# Antibody variants against a putative Se/S carrier protein-like domain

The target is a putative Se/S carrier protein-like domain-containing protein from Eubacteriales.

Target sequence: MEACYYLLTFDRSQSALSAERVLRPRVPVQVMPTLRQLSVSCGISLRVEREHYPALAAALRDALLSPEEYRLYYVDHTQIKEMKEG

Starting antibody Fv, numbered sequentially along each chain: VH: EVQLVQSGAEVKKPGESLKISCKGSGYTFTDYLLGWVRQMPGKGLEWMGDILPKVSFTTYSEKFKVQVTISADKSISTAYLQWSSLKASDTAMYYCARPYYGASGDAIDAIEYWGQGTLVTVSS VL: DIVMTQTPLSLSVTPGQPASISCRSSQSLVSRGGITYLHWYLQKPGQSPQLLIYKVSNRLSGVPDRFSGSGSGTDFTLKISRVEAEDVGVYYCSQDFTKTTTFGQGTKVEIK

Here is the predicted structure of the unmutated complex.
């Protein structure tokens, strides 16, 4: 049984780690291996639980991450959907 | 102050095992990749692989992937490079190395911090 | 893996004269965000490597301004405007654009 969640993916592991550090004070994030369906991205991603999406959205709106350095997905048991607003 | 302190020089014989260490201090050890770089005598730098200790996620250069094991012990902020059976061709200087991650905008993303090196000599 | 090729492999320079080192990557090092992940290191005799220039042209704090980096895509250059005795050593370019880091072969810089 896998919960629905948000996933930030990055082109480089260092970008993922830098983003985790920047987000951690405001948004609970979990470092995890990138889903194999997204294997063109680097091997490290950030998971954000659904209940924390408002905090994530606010952090992204405040430009804490450069929008060209990440992609945002919504993950559930049937699909991985790219979110266009970061 | 960030410091990477490596274990001392080793003189070994072919076929012996070896585990060398790199202790990181002055930073949150589990938040950063820690890598290993080989330099054979008179040769250039070769990246061997790295580890993210937080989740024990390792990445290896294809050349070294079956030759060495990279690991870490988070409780003592120490990373390891390990051989099960040394060869004479493993004679080299080995550096641990950590990239610097700053806040977005002025992050360095290159290897800013290097250990002092561990000389491994493997001879019959 | 991305192959990094340096030229020349050895360089002998009269003190006070400029030096230039080229680095070519086997593929573009530019991210979707326009960041180029090309760095330069110096290893002085008997020392660990040290970072000089990151992301093509950014000098690390404490690096003299006689060092400058330039380039784009796959072709990069490190310049030393006036070589000093302390600049002796082996210079390496590197990339970490992918999840594997690779270095160039190194360029040995000597005075004379």
């Amino acid at each position: 049984m896998e919960a629905c969640y948000y996933l930030l993916t990055f082109d480089r592991s260092q970008s993922a780690l830098s983003a985790e550090r920047v987000l951690r004070p405001r948004v609970p994030v979990q470092v995890m291996p990138t889903l194999r369906q997204l294997s063109v991205s680097c091997g490290i991603s950030l998971r954000v639980e659904r209940e924390h999406y408002p905090a994530l959205a606010a952090a992204l709106r405040d430009a804490l991450l450069s929008p060209e350095e990440y992609r945002l997905y919504y993950v559930d048991h049937t699909q991985i959907k790219e979110m266009k607003e970061g | 102050e960030v410091q990477l302190v490596q274990s001392g020089a080793e003189v070994k014989k072919p076929g012996e095992s070896l585990k060398i260490s790199c202790k990181g201090s002055g930073y949150t050890f589990t938040d950063y990749l820690l890598g290993w770089v080989r330099q054979m005598p008179g040769k250039g730098l070769e990246w061997m692989g790295d580890i993210l200790p937080k989740v024990s996620f390792t990445t290896y250069s294809e050349k070294f992937k079956v030759q060495v094991t990279i690991s870490a012990d988070k409780s003592i902020s120490t990373a390891y490079l390990q051989w099960s059976s040394l060869k004479a061709s493993d004679t080299a200087m080995y550096y641990c190395a950590r990239p610097y991650y700053g806040a977005s905008g002025d992050a360095i993303d290159a290897i800013e911090y290097w250990g002092q090196g561990t000389l491994v000599t493997v001879s019959s | 893996d991305i192959v990094m090729t340096q030229t020349p492999l050895s360089l002998s320079v009269t003190p006070g004269q400029p030096a230039s080192i080229s680095c070519r990557s086997s593929q573009s090092l530019v991210s979707r965000g326009g960041i180029t992940y090309l760095h330069w290191y110096l290893q002085k005799p008997g020392q660990s490597p040290q970072l000089l220039i990151y992301k093509v042209s950014n000098r690390l704090s404490g690096v003299p301004d006689r060092f400058s980096g330039s380039g784009s895509g796959t072709d990069f250059t490190l310049k030393i405007s006036r070589v000093e005795a302390e600049d002796v050593g082996v210079y390496y370019c590197s990339q970490d654009f992918t999840k594997t880091t690779t270095f160039g072969q190194g360029t040995k810089v000597e005075i004379k």

All structures and outcomes here are computed predictions of the interface and its quality, with no experiment behind them.

## CDR-L1 and the charged contacts

The first mutant carries light-chain R32Y and is a predicted loss against the parent, meaning the best design so far. In the parent, this CDR-L1 arginine forms a salt bridge with target D11 and lies against target R71, despite their like charges. Tyrosine removes that repulsion but also the bridge, which may be worth more. This is an inference, since the mutant cannot be placed reliably on the target.

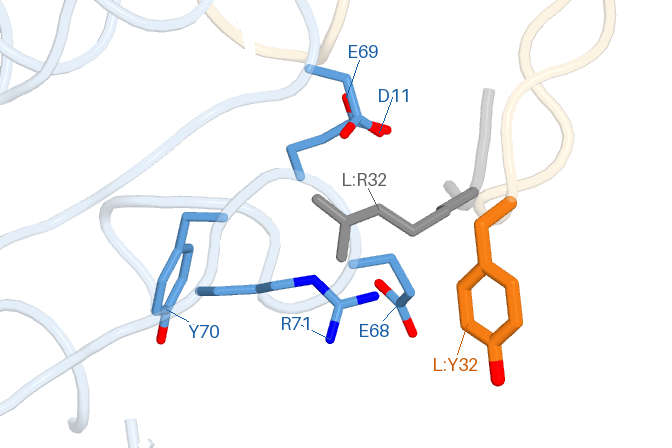
Light-chain R32Y, laid onto the parent's pose, with the old side chain in gray, the new one in orange and target D11, E68, E69, Y70 and R71 in blue. The close-ups each come from a single predicted structure, whose polar contacts are dashed; the text follows the consensus of the predictions, so the two can differ.

With heavy-chain K54D and D109N plus light-chain Y37F, the antibody is expected to be a weaker binder. In the parent, heavy-chain K54 pairs with target E20, while target R12 is held by a salt bridge from heavy-chain D109 and a hydrogen bond from light-chain Y37. The swaps respectively reverse a charge, neutralize a charge and delete a hydroxyl. The new contacts are uncertain, and any of these changes could contribute.

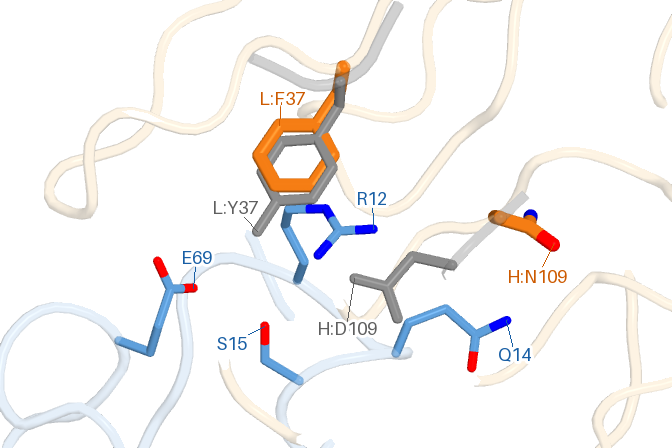
Light-chain Y37F and heavy-chain D109N beside target R12, Q14, S15 and E69.

Pairing heavy-chain P99L with light-chain G33A gives a predicted loss. The proline only grazes target Q14, and the glycine makes a backbone hydrogen bond to target E69. Proline restricts a backbone and glycine permits unusual turns, so either swap might reshape its loop, but there is no dependable model of the bound mutant to confirm it.

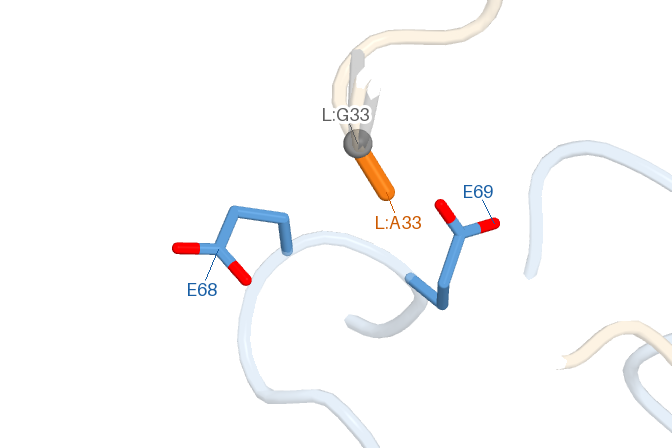
Light-chain G33A, overlaid on the parent's pose near target E68 and E69.

A mutant with heavy-chain D31S and light-chain R32K is expected to be a weaker binder. Heavy-chain D31 forms a salt bridge with target R24, though it also sits near the like charge of target E20, and serine can do neither. Lysine keeps the charge of light-chain R32, but lacks the flat guanidinium group that suits a carboxylate such as target D11. The mutant's placement is unresolved, and the effects cannot be separated.

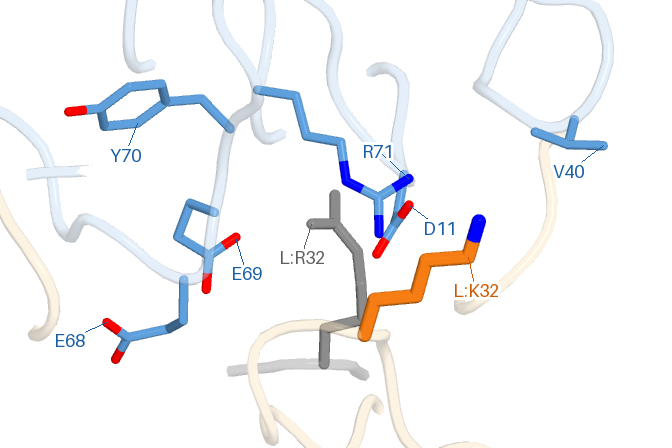
Light-chain R32K among target D11, V40, E68, E69, Y70 and R71.

Heavy-chain K54E, on its own, is a predicted loss. This CDR-H2 lysine rests on target V31 and bridges to target E20, with target R24 nearby. Glutamate could in principle pair with that arginine, but no convincing bound arrangement emerges. Repulsion from target E20 is a plausible cause, and would also fit the earlier mutant with aspartate here.

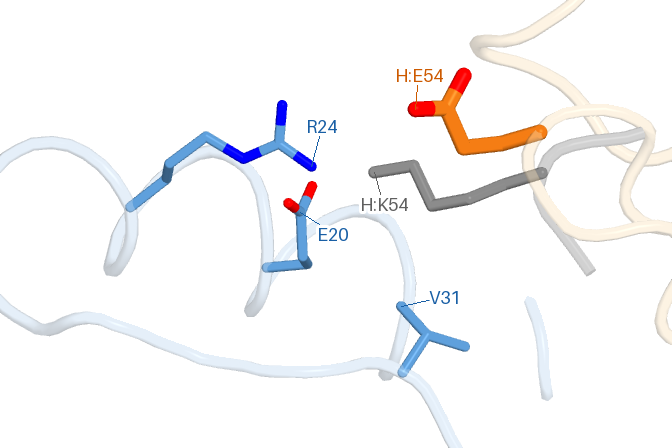
Heavy-chain K54E with target E20, R24 and V31.

## The heavy-chain loops, the target helix and its neighboring strands

Heavy-chain Y100E brings a large predicted gain. The CDR-H3 tyrosine has no lasting contact with the target, whereas glutamate forms a salt bridge with R21 on a target helix. Giving that arginine an acidic partner is the likely benefit. It comes even though heavy-chain Y32 stops packing against target R21, and light-chain S31 and G33 lose their hydrogen bonds to target E69. This mutant becomes the parent.

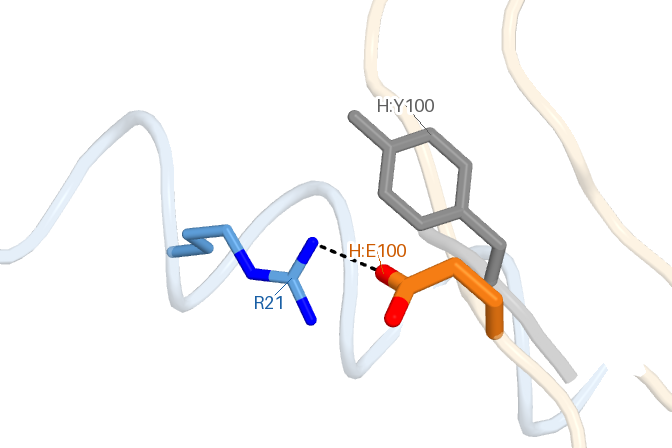
Heavy-chain Y100E next to target R21.

Adding heavy-chain F57Y and light-chain F97V is expected to make a stronger binder. The tyrosine covers target P33, G43 and I44, as the phenylalanine does. Light-chain position 97 stays peripheral, brushing target R12 before the swap and target D11 and R12 after it. The new contacts appear elsewhere: heavy-chain L33 meets target S13, heavy-chain P99 settles against target Q14, and heavy-chain D109 hydrogen-bonds to that same glutamine. The interface may be seating more closely, though neither swap can be credited alone. Both are carried forward.

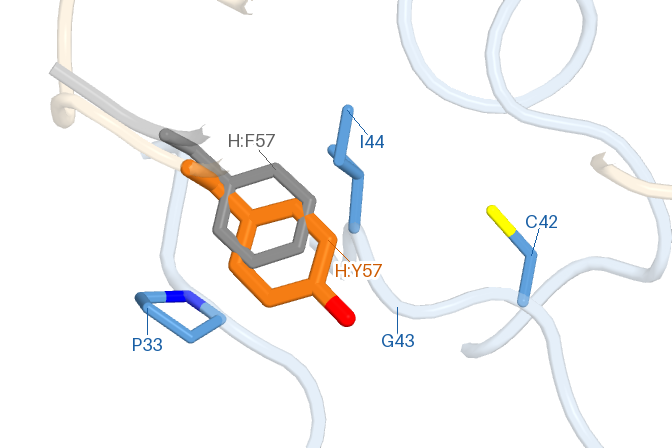
Heavy-chain F57Y with target P33, C42, G43 and I44.

The single swap heavy-chain L33V produces a large predicted loss. Leucine in this CDR-H1 position fits against S13 and L17 of the target helix, while valine, a carbon shorter, hardly reaches them. Both side chains are hydrophobic, so reach and shape appear to make the difference.

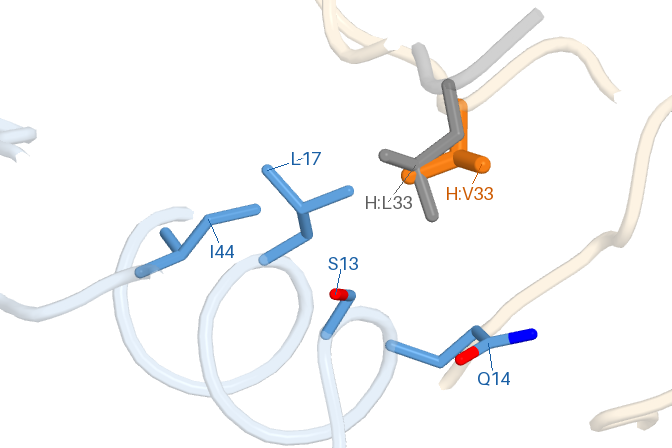
Heavy-chain L33V beside target S13, Q14, L17 and I44.

The mutant combining heavy-chain K54V and Y57M is expected to be a much weaker binder. In the current parent, the lysine no longer bridges to target E20 but still leans on target V31, whereas valine makes no consistent contact. Methionine keeps the tyrosine's partners, target P33, G43 and I44. Farther away, heavy-chain D109 loses its hydrogen bond to target Q14. The contacts suggest that the lysine's length matters, although a cost from methionine cannot be excluded.

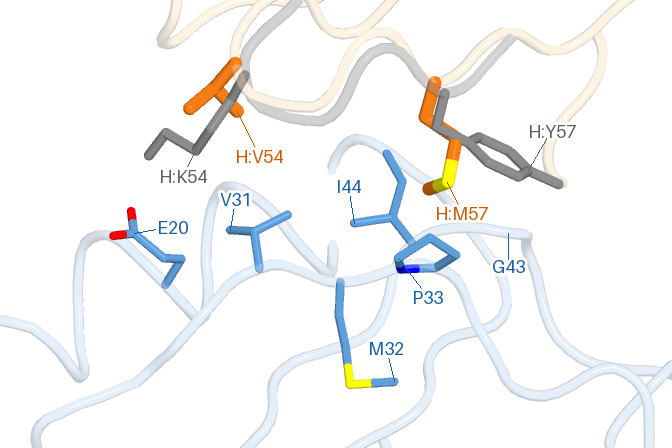
Heavy-chain Y57M and K54V with target E20, V31, M32, P33, G43 and I44.

Together, heavy-chain D31W, Y57F and Y101L give a large predicted loss. The aspartate by now only skims target L17, and tryptophan adds packing against target R24. Phenylalanine preserves the contacts at heavy-chain position 57. Heavy-chain Y101, however, lies along target Q14, L17, S18 and R21, with a backbone hydrogen bond to R21, and leucine retains only target Q14 and L17. Heavy-chain K54 also leaves target V31. Reduced coverage of the helix is a reasonable explanation, though no swap is isolated.

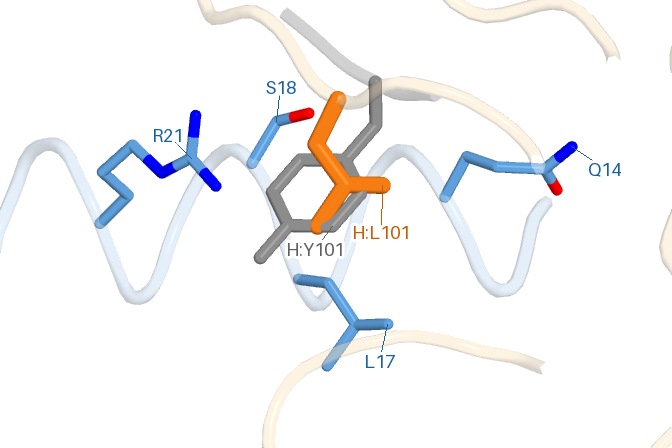
Heavy-chain Y101L with target Q14, L17, S18 and R21.

Heavy-chain Y32L with L33P is expected to yield a much weaker binder. In the parent, the tyrosine now hydrogen-bonds to target R21, and the neighboring leucine sits against target S13 and L17. The first swap removes a hydroxyl, while the second shortens a side chain and constrains the loop. Either could matter, and the modelled complex is too uncertain to show new contacts.

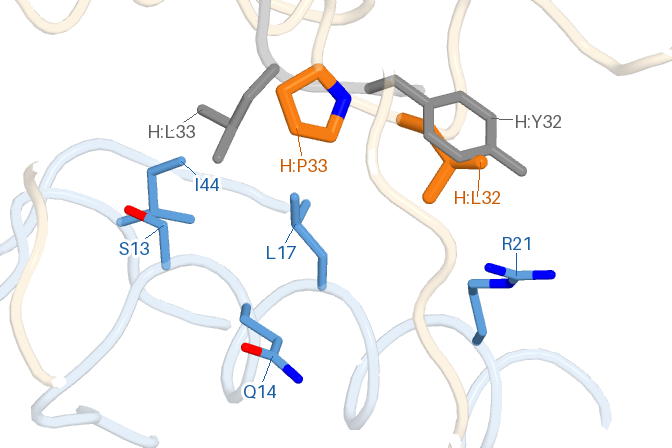
Heavy-chain L33P and Y32L near target S13, Q14, L17, R21 and I44.

The next mutant, with heavy-chain Y57T and A103V plus light-chain T98D, is a predicted gain. The alanine only brushes target S18 and V22, whereas the larger valine packs against target R21 and V22. Threonine keeps target G43 and I44 but gives up target P33, which heavy-chain V55 picks up. Light-chain position 98 remains at the fringe of target D11 and R12, while light-chain K99 gains a hydrogen bond to the backbone of target S39. Extra nonpolar contact on the helix may help, but the result belongs to the whole set, and all three swaps enter the parent.

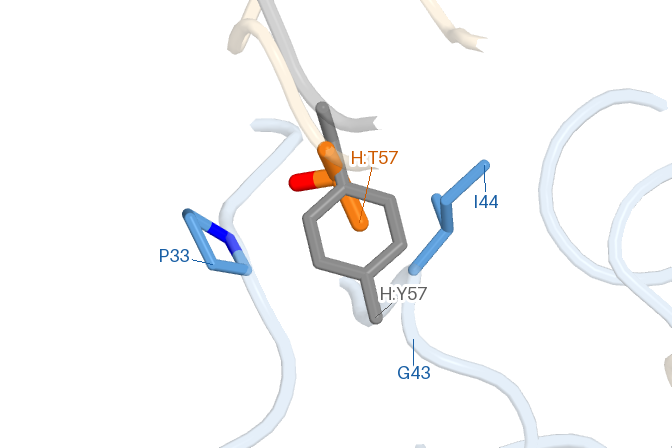
Heavy-chain Y57T beside target P33, G43 and I44.

## The light chain and the target loops around R12 and C42

A mutant carrying heavy-chain D109S and light-chain D96G shows a large predicted loss. Each aspartate forms a salt bridge with target R12 and a hydrogen bond with target Q14, and the light-chain one adds a backbone hydrogen bond to target R12. Serine and glycine remove the negative charge from this site, which probably explains why the mutant finds no well-defined position on the target.

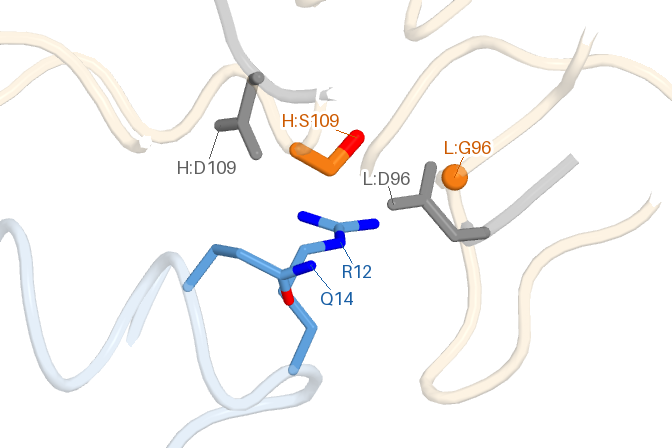
Light-chain D96G and heavy-chain D109S with target R12 and Q14.

Light-chain K99N leaves predicted binding about the same. The lysine touches target C42, hydrogen-bonds to the backbone of target S39 and shares a backbone-to-backbone hydrogen bond with target D11. Asparagine keeps only the contact with target C42, so those hydrogen bonds seem to add little overall, perhaps because water can replace them. The parent keeps its lysine.

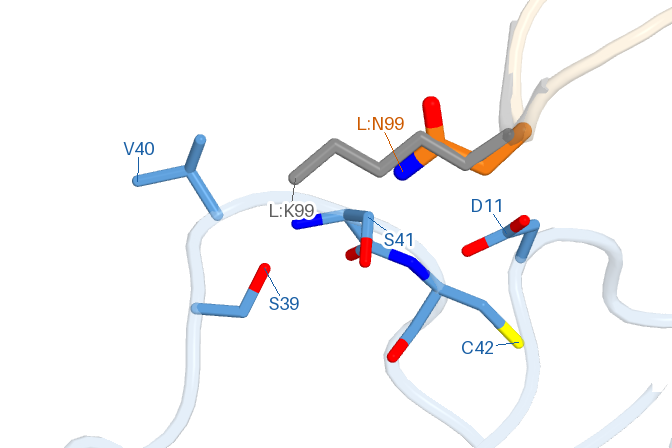
Light-chain K99N beside target D11, S39, V40, S41 and C42.

With heavy-chain D31L and light-chain R32K, the design is expected to be a much weaker binder. The aspartate has only a glancing contact with target L17. The arginine bridges to target D11, lies against target E68 and hydrogen-bonds to its backbone. The mutant's own contacts cannot be assigned with confidence. Every mutant that replaces this arginine is a predicted loss, which hints that charge alone is not enough, although lysine is never tested by itself.

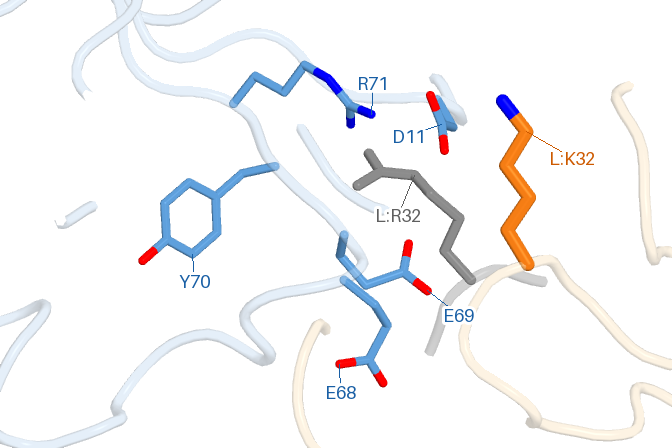
Light-chain R32K with target D11, E68, E69, Y70 and R71.

Heavy-chain L33Y and T57Y, joined by light-chain K99V, lead to a large predicted loss. In the parent, the leucine fits against target S13, Q14 and L17, the threonine against target G43 and I44, and the lysine against target C42. No trustworthy pose shows what replaces these contacts. An earlier parent accommodates tyrosine at heavy-chain position 57, and light-chain position 99 accepts asparagine, so crowding by the tyrosine at heavy-chain position 33 is the leading suspect, though unproven.

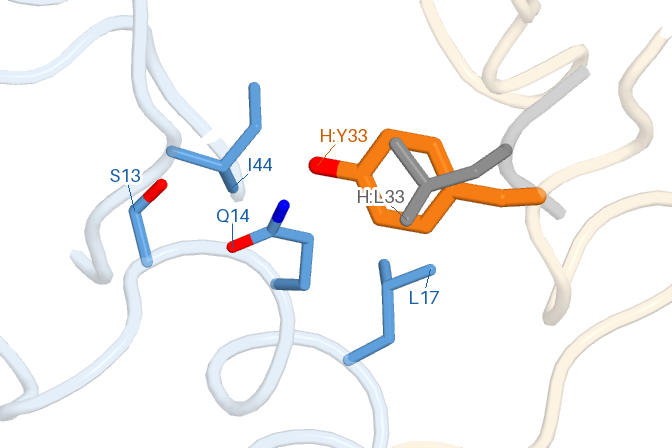
Heavy-chain L33Y near target S13, Q14, L17 and I44.

Light-chain D96F alone is expected to make a much weaker binder. Phenylalanine cannot reproduce the aspartate's salt bridge to target R12 or its hydrogen bond to target Q14, and it brings a bulky nonpolar ring into a polar site. Without a reliable bound structure, lost pairing and crowding both remain possible causes.

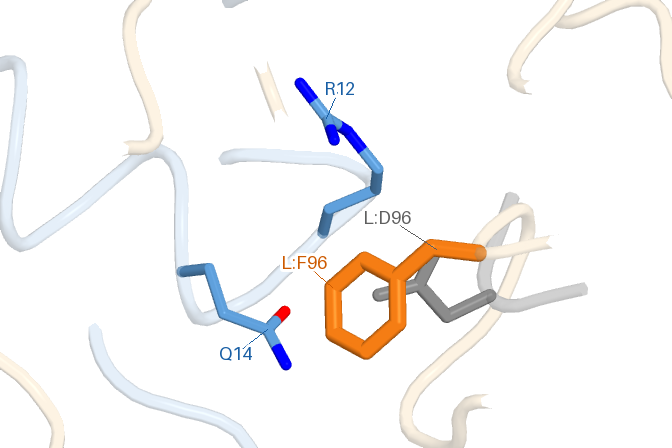
Light-chain D96F beside target R12 and Q14.

## The interface as a whole

The best design carries heavy-chain F57T, Y100E and A103V with light-chain F97V and T98D. It is a large predicted gain over the start, and its interface is modelled with confidence.

Its sequence: VH: EVQLVQSGAEVKKPGESLKISCKGSGYTFTDYLLGWVRQMPGKGLEWMGDILPKVSTTTYSEKFKVQVTISADKSISTAYLQWSSLKASDTAMYYCARPEYGVSGDAIDAIEYWGQGTLVTVSS VL: DIVMTQTPLSLSVTPGQPASISCRSSQSLVSRGGITYLHWYLQKPGQSPQLLIYKVSNRLSGVPDRFSGSGSGTDFTLKISRVEAEDVGVYYCSQDVDKTTTFGQGTKVEIK

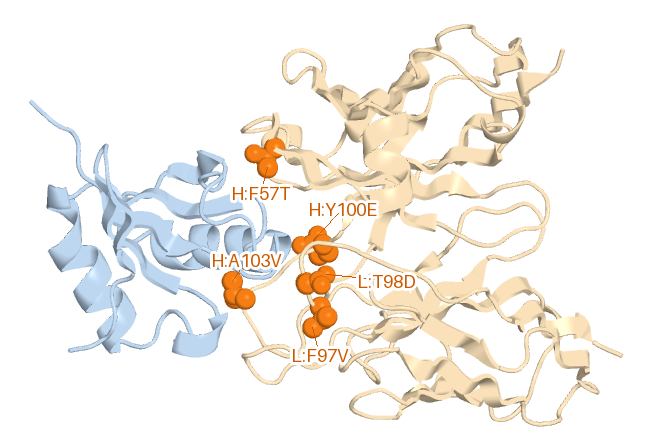
The whole final complex, with the target in pale blue, the binder in pale orange and the side chains that differ from the start as orange spheres.

Around target R12 and Q14, the predictions favor an acidic site built from light-chain D96 and heavy-chain D109, with light-chain Y37 also hydrogen-bonding to the arginine. Beside it, they favor arginine at light-chain position 32, facing target D11 and E68. Light-chain position 99 is more permissive, at least toward asparagine.

Along the target helix, they favor closely fitted heavy-chain packing: leucine at 33, tyrosine at 101 and probably valine at 103, with G102 making a backbone hydrogen bond to target S18. Glutamate is strongly preferred to tyrosine at heavy-chain position 100, although its salt bridge to target R21 is not among the final model's contacts and may not be the whole explanation. Over target V31, P33, G43 and I44, heavy-chain L52, K54, V55 and T57 supply the packing, and position 57 also accommodates an aromatic ring.

The predictions argue against an acid at heavy-chain position 54, a shorter side chain at heavy-chain position 33, and aromatic replacements for light-chain R32 or D96. Less directly, the combined swaps caution against enlarging heavy-chain L33, shortening heavy-chain K54 or Y101, and neutralizing the acids around target R12.